Antibody Fv variants against the toxin RelE

The binder covers a face of RelE, a bacterial addiction module toxin, where helices lie beside a set of strands. Arginines project from both parts of this surface, and the strands also expose a small hydrophobic patch.

Target sequence: MRIIARSTLREFWQLHADAEQPLKAWFQDVRNLKWTSPADIKAIYANASILPNNRVVFNIKGNNYRIIVHVRYDLGIVFIRFVGTHQEYDNIEATTI

Starting antibody Fv: VH: EVQLQESGPSLVKPSQTLSLTCSVTGDSITNDDVSWIRKFPGNKLEYMGYIDDDDVTDYHPSLKSRISITRDTSKNQYYLQLNSVTTEDTATYYCASTDDMVWGAGTTVTVSS VL: DIVLTQSPATLSVTPGDSVSLSCRASQSVEEVVHWYQQKSHESPRLLIKYSYKLVSGIPSRFSGSGSGTDFTLSINSVETEDFGMYFCQQDLLPPDTFGGGTKLEIK

Modelled complex:
Amino acid sequence: MRIIARSTLREFWQLHADAEQPLKAWFQDVRNLKWTSPADIKAIYANASILPNNRVVFNIKGNNYRIIVHVRYDLGIVFIRFVGTHQEYDNIEATTI
Amino acid sequence: EVQLQESGPSLVKPSQTLSLTCSVTGDSITNDDVSWIRKFPGNKLEYMGYIDDDDVTDYHPSLKSRISITRDTSKNQYYLQLNSVTTEDTATYYCASTDDMVWGAGTTVTVSS
Amino acid sequence: DIVLTQSPATLSVTPGDSVSLSCRASQSVEEVVHWYQQKSHESPRLLIKYSYKLVSGIPSRFSGSGSGTDFTLSINSVETEDFGMYFCQQDLLPPDTFGGGTKLEIK
Repeated sequence: MRIIARSTLREFWQLHADAEQPLKAWFQDVRNLKWTSPADIKAIYANASILPNNRVVFNIKGNNYRIIVHVRYDLGIVFIRFVGTHQEYDNIEATTI
Repeated sequence: EVQLQESGPSLVKPSQTLSLTCSVTGDSITNDDVSWIRKFPGNKLEYMGYIDDDDVTDYHPSLKSRISITRDTSKNQYYLQLNSVTTEDTATYYCASTDDMVWGAGTTVTVSS
Repeated sequence: DIVLTQSPATLSVTPGDSVSLSCRASQSVEEVVHWYQQKSHESPRLLIKYSYKLVSGIPSRFSGSGSGTDFTLSINSVETEDFGMYFCQQDLLPPDTFGGGTKLEIK
């Protein structure tokens, strides 16, 4: 999958140093995967949440951090809509961000 | 800060191969995608292609038969080869970091006999 | 290839004027449009990424908007250092393409 954008993750881990290695690992893994449906994501990321409007929520470093993406399966692209702490996520509407 | 600098010949004869080097220096250890872009006389910009951190390349379809982009990670250098050049390849050539979206200073190449 | 059409080709203004530069894509590129400034003998300088995100260090008089096919770069109260060429780029659909540019010049 093409990921838009790595800089969003870098800006976050510059403020949260313990997120750097987990986010780099997630980025590298997803970049080397091809997703044509939500089932492809759940096959590898069993704890990912599949939401309406092609949103997916990933847990990073256990429950410390979350990523919300918008997936364009037809384009093979993952848009990063949010990266933050669990507490910041609780204040977000994942289906519209 | 990340800095990119292009180098190579300023004059190339028609039918020869244009070879350019992009040297990346500075604080960024981003093994990010590096793109090559050229600017023609008259200010038209053309994306040429990129190479990623897994050495996967993607080239502009009009250039695919004669372009090659490679890299040497030990030297932090990226290379452009353009085969069988014509006067229409006269341009200023830039390398750019894809993620940081930073451009090099550019190098002007004239294709003339 | 996605064609980006920039208009106007030349925009003549007096310092202090507010201006809008247009970039139109031949098909939807969502929000994946970037705006660059290029002055004579310089490399392009990124102003706005992903349609509306102001790059750190760029003056707040620059702003961007749009999604889909129609994109706008706005300069509120043009300053003398703002004169030069402006380019849009789409980076969603390969190959990446650039607009033909808008020249911002003093009236």

Numbering runs sequentially along each chain and follows no antibody scheme. Binder residues are marked heavy or light, and all others belong to RelE. The structures and all effects on binding are a prediction model's presumably sensible guesses, and none has been measured.

At the start, the heavy chain faces the helical residues R6, R10 and R31. The light chain reaches helical E11 and covers the strand residues R2, I4, A5, R72, F79 and R81. Each variant is made from the parent sequence, meaning the best design so far, and is compared with it.

Heavy D52V + light Y50R replaces an aspartate that grazes R31 and a tyrosine that rests on I4 and A5. The variant is predicted to bind more weakly and cannot be placed reliably on RelE. Putting a positive charge against nonpolar residues on an arginine-rich face is a plausible cause, although the two swaps are not separated here.

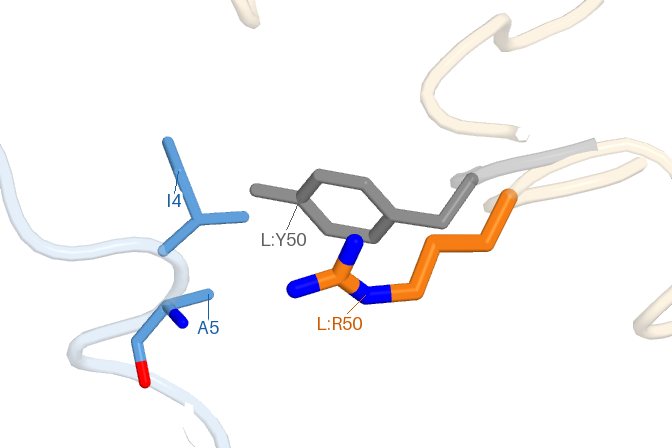
Light Y50R beside RelE I4 and A5, with the old side chain in gray, the new one in orange and target residues in blue. Throughout, dashed lines are the polar contacts of just the one model drawn; the text goes by what most predictions agree on, which may be fewer bonds.

In heavy N31E+D52Q, the old asparagine has no steady partner and the aspartate only brushes R31. The modelled interface improves, and this becomes the parent sequence. Heavy E31 now just reaches R6, while heavy Q52 keeps a marginal contact with R31. Such faint contacts do not explain the gain.

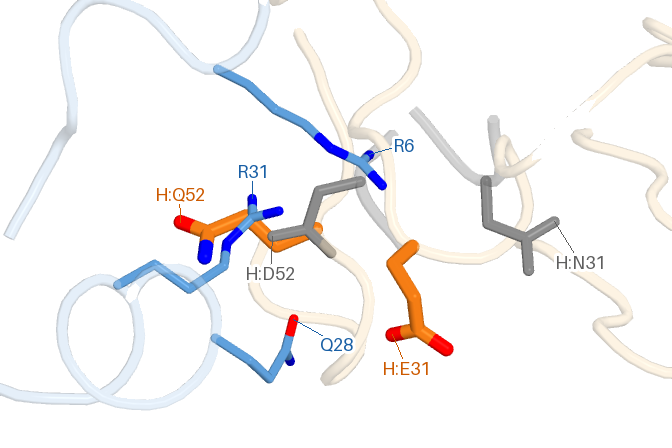
Heavy N31E+D52Q with RelE R6, Q28 and R31.

Heavy D100E lengthens an acid that forms a salt bridge with R10. Predicted binding is about the same, so the parent sequence stays. The glutamate keeps the bridge, which suggests that R10 can accommodate either length. Elsewhere, light L92 settles against I77, and heavy E31 comes close to the like charge of E20.

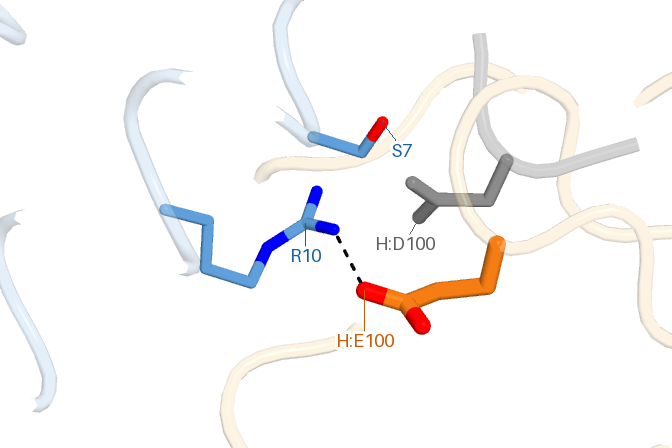
Heavy D100E with RelE S7 and R10.

Heavy D54N+D100G removes two acids, the first lying at the edge of N32 and the second paired with R10. The combination is expected to hurt, and its position on the target is uncertain. Glycine cannot bridge to R10 and may also loosen the loop, though the other swap could share the blame.

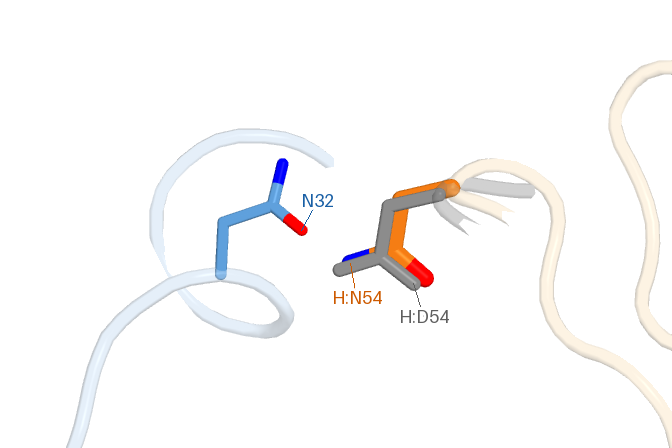
Heavy D54N near RelE N32, with the variant laid onto the earlier design's pose.

Light Y50K exchanges the ring lying over I4 and A5 for a lysine. The modelled interface deteriorates, leaving no dependable arrangement to inspect. This single swap points to a need for the tyrosine, probably because a flexible, positively charged chain covers nonpolar surface less well than a broad ring.

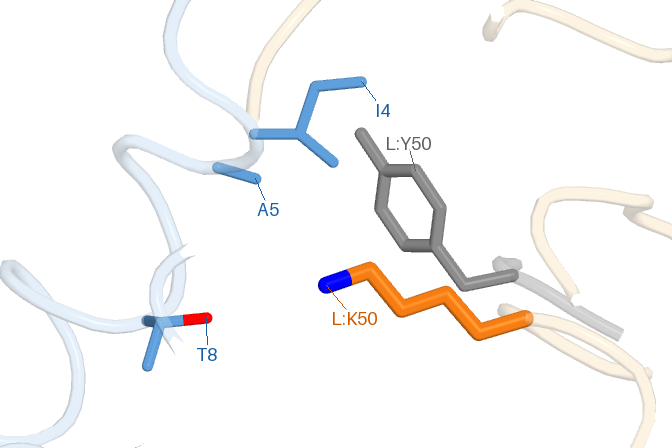
Light Y50K with RelE I4, A5 and T8.

Light E31D+V32E shortens the acid paired with R81 and puts a charge in place of the valine against F79. Binding is predicted to be much weaker, and no trustworthy complex emerges. A carboxylate pressed against phenylalanine would give up water with little in return, and the shorter acid may fall short of R81. Either could account for the loss.

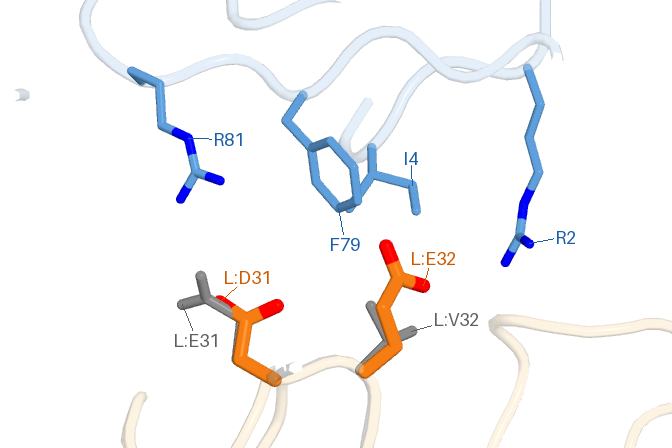
Light E31D+V32E laid onto the earlier design's pose, with RelE R2, I4, F79 and R81.

Heavy D32N + light D96S neutralizes an aspartate that skims R6 and another with no steady target contact. The pair is expected to help greatly, and both swaps join the parent sequence. The new residues do little directly: heavy N32 grazes R6 and R10, and light S96 still has no partner. Around them, however, heavy D33 and heavy D99 gain salt bridges to R6, and heavy E31 comes to rest against K24. Removing unpaired charges from crowded acidic loops may let the remaining acids line up better, but neither swap can be credited alone.

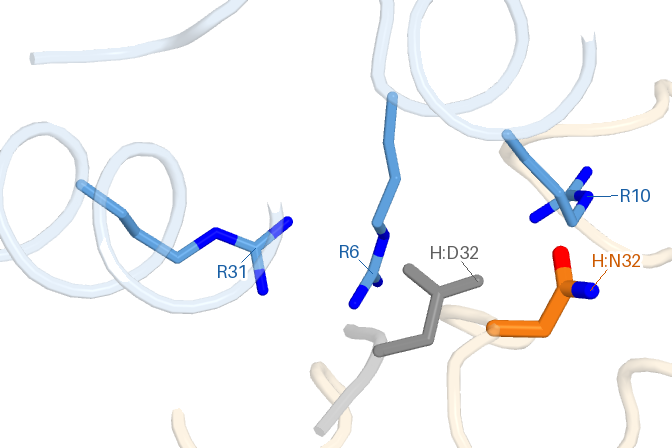
Heavy D32N with RelE R6, R10 and R31.

Heavy D99R + light D91E alters two arginine partners. Heavy D99 lies against R6 and pairs with its charge, while light D91 holds R2 through a salt bridge and a backbone hydrogen bond. The modelled interface deteriorates sharply, and the new contacts cannot be read with confidence. Repulsion between the introduced arginine and R6 is a likely reason, and the longer acid may also upset the fit at R2.

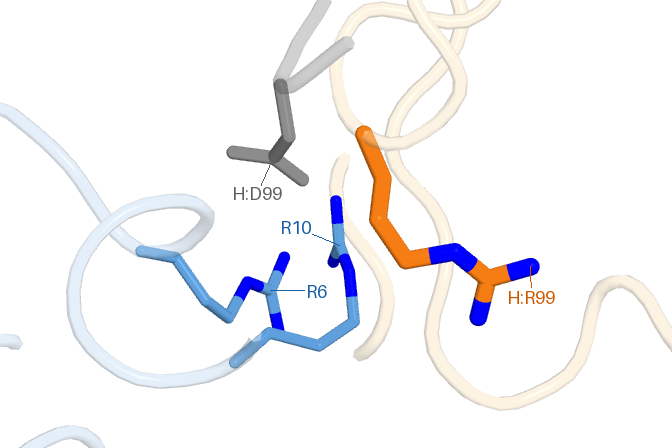
Heavy D99R laid onto the earlier design's pose, with RelE R6 and R10.

With heavy Q52D + light E30F, a glutamine that now leans on R31 returns to aspartate, and the acid bridging to R72 becomes aromatic. This variant is predicted to bind far more weakly. Light F30 nestles among R72, L75 and F79, and light V32 gains contact with I4. Heavy D52 has no steady partner, and heavy D54 takes over the bridge to R31 from heavy D33. The added hydrophobic contact apparently cannot make up for the lost charge pair at R72, the rearrangement around R31, or both.

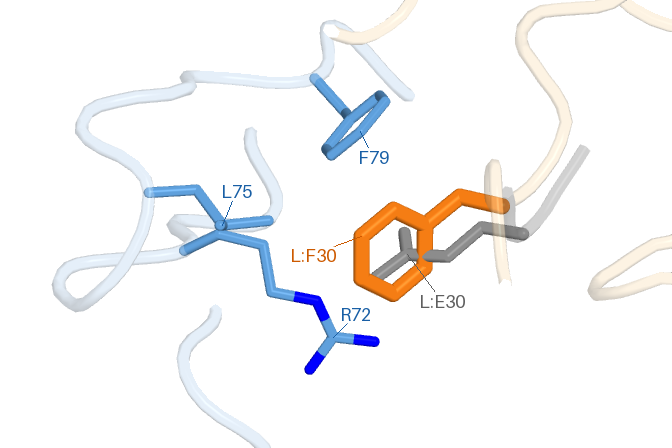
Light E30F with RelE R72, L75 and F79.

Light K49Y changes a framework lysine that forms a salt bridge with E11. The swap is expected to hurt badly. Tyrosine still hydrogen-bonds to E11, but the binder shifts, so that heavy E31 leaves K24 and heavy D33 loses its bridge to R6. The charge pair at E11 seems to help set the position of the whole Fv.

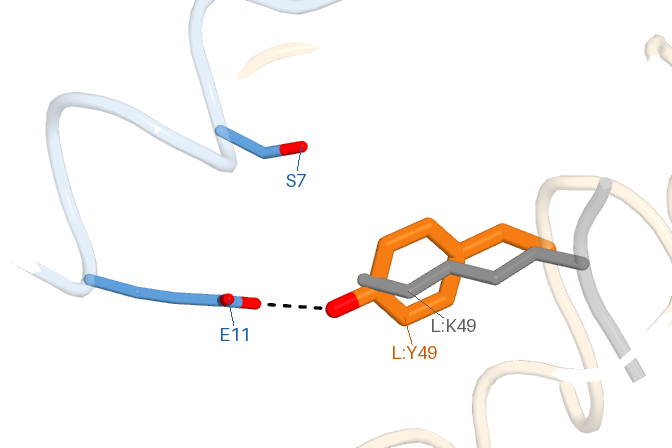
Light K49Y with RelE S7 and E11.

Light E30D trims one methylene from the acid paired with R72. Tighter binding is predicted, and the swap is carried forward. Aspartate makes the same salt bridge, so the contacts offer no clear explanation. A shorter side chain may simply lose less freedom when it is held in place.

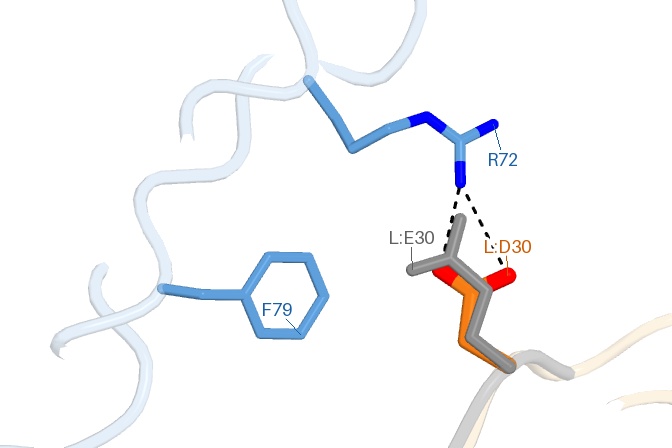
Light E30D with RelE R72 and F79.

Heavy E31N restores the starting asparagine. In the parent sequence, the glutamate makes backbone hydrogen bonds with R6 and R10, lies along K24 in a salt bridge, and sits near the negative E20. The swap is expected to make little difference and is not kept. Asparagine retains only a glancing contact with R6, so relief from repulsion by E20 may offset the lost interactions. This also hints that heavy D52Q mattered more in the earlier pair, though the surrounding sequence has since changed.

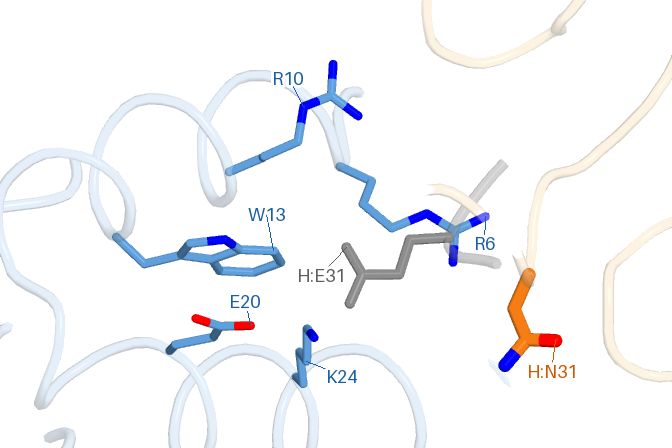
Heavy E31N with RelE R6, R10, W13, E20 and K24.

Heavy Q52V puts a short, branched side chain where glutamine rests against R31. Predicted binding falls steeply. Valine still touches R31, but heavy D33 and heavy D53 both lose the salt bridges they make to R6 in the parent sequence. Glutamine may therefore support the neighbouring acids in a way that nonpolar contact alone does not.

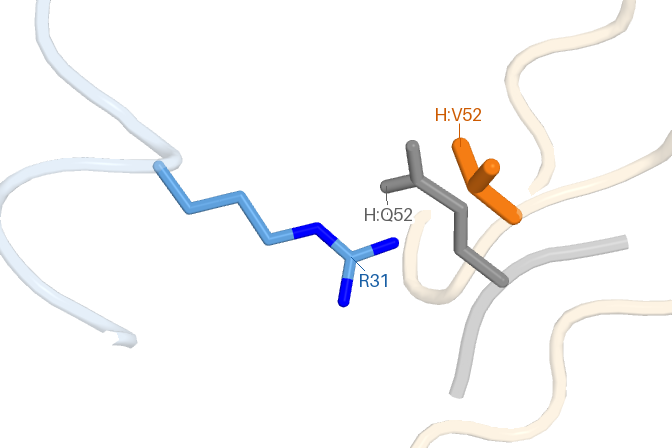
Heavy Q52V with RelE R31.

Heavy E31S+N32G shrinks both the glutamate that engages R6, R10 and K24 and the asparagine at the fringe of R6 and R10. The modelled interface deteriorates greatly. Serine only brushes R6 and R31, glycine has no steady contact, and heavy D33 and heavy D99 no longer bridge to R6. Since asparagine can stand in for the glutamate, a loop loosened by glycine is a reasonable suspect, but serine may contribute too.

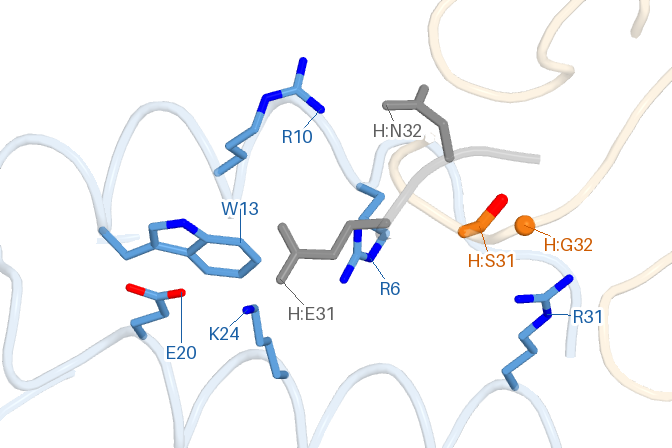
Heavy E31S+N32G with RelE R6, R10, W13, E20, K24 and R31.

Heavy E31N+D54E again replaces the glutamate beside K24, and lengthens an aspartate that skirts RelE R31 and N32. Together they are expected to hurt. Heavy N31 lies against R6 and heavy E54 just reaches RelE N32, while heavy D33, heavy D53 and heavy D99 all lose their bridges to R6. Heavy E31N is neutral alone, which implicates the longer acid or its combination with the asparagine.

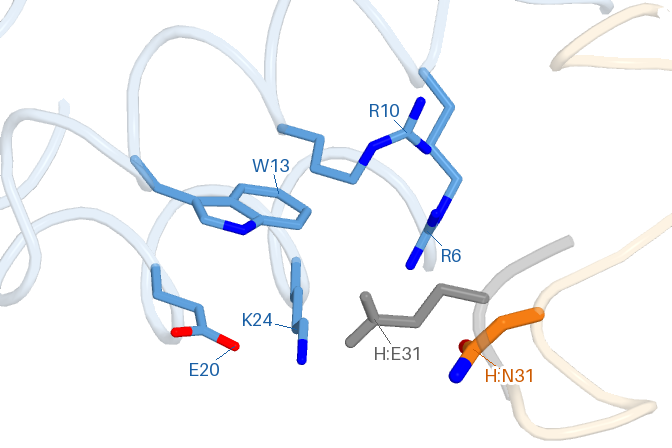
Heavy E31N among RelE R6, R10, W13, E20 and K24.

In heavy D55G+D100E, the first aspartate has no lasting target contact and the second pairs with R10. The modelled interface is about as good as before, and the parent sequence is retained. Glycine makes no steady contact either, and glutamate preserves the bridge. Removing an unpaired acid evidently does not always bring a gain.

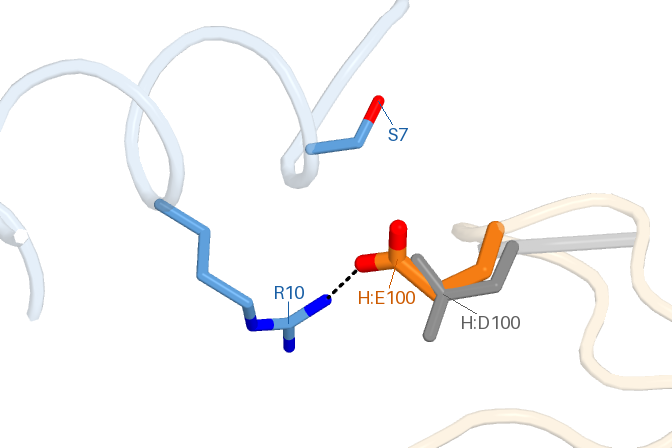
Heavy D100E beside RelE S7 and R10.

Heavy N32G+D33E replaces the asparagine that grazes R6 and R10 and extends the aspartate that bridges to both R6 and R31. The variant is predicted to bind more weakly. Neither new residue keeps a steady contact, and heavy D53 loses its bridge to R6. Charge alone seems insufficient here, with the extra length, a more flexible backbone or both moving the acid out of place.

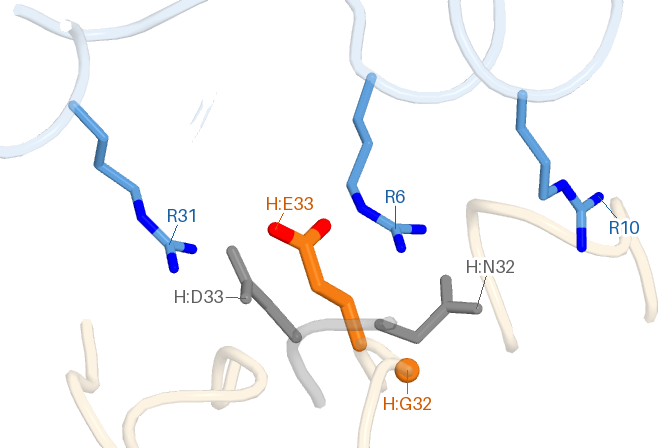
Heavy N32G+D33E with RelE R6, R10 and R31.

The best design overall carries heavy N31E+D32N+D52Q and light E30D+D96S. It is predicted to bind much more tightly than the starting Fv, and its interface is modelled with confidence.

Final sequence: VH: EVQLQESGPSLVKPSQTLSLTCSVTGDSITENDVSWIRKFPGNKLEYMGYIQDDDVTDYHPSLKSRISITRDTSKNQYYLQLNSVTTEDTATYYCASTDDMVWGAGTTVTVSS VL: DIVLTQSPATLSVTPGDSVSLSCRASQSVDEVVHWYQQKSHESPRLLIKYSYKLVSGIPSRFSGSGSGTDFTLSINSVETEDFGMYFCQQDLLPPSTFGGGTKLEIK

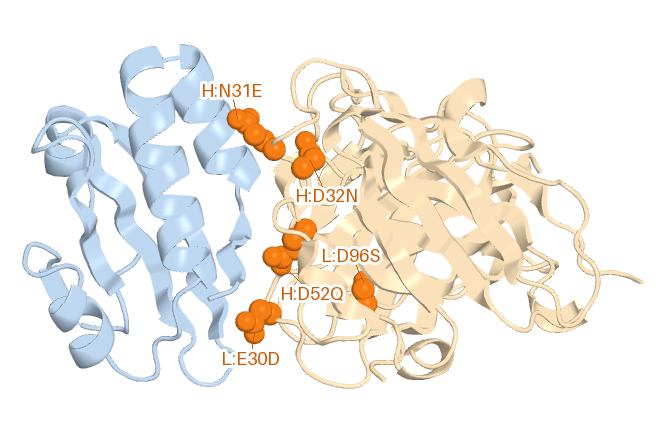
The whole final complex, with RelE in pale blue, the binder in pale orange and side chains that differ from the start as orange spheres.

The predictions favor a binder that meets RelE's arginines with well-placed acids. On the helical side, heavy D33 and heavy D53 pair with R6 and R31, and heavy D99 also holds R6. Lost bridges to R6 recur among variants with weaker predicted binding. Glutamine is the preferred residue of those tried at heavy 52, whereas heavy 100 accepts either acid opposite R10 and heavy 31 accepts glutamate or asparagine. Neutral polar residues at heavy 32 and light 96 are favored as a pair.

In the light chain, the favored design has aspartate at light 30 for R72, light E31 for R81, light D91 for R2, and a positive light K49 for E11. Light Y50 covers I4 and A5, light V32 meets F79, and light L92 and light L93 lie against L75. The predictions argue against putting charges on the nonpolar patch, trading salt bridges for aromatic rings, or facing R6 with another arginine. They also disfavor glycine at heavy 32 or heavy 100 and longer acids at heavy 33 or heavy 54, although most of these warnings rest on paired swaps.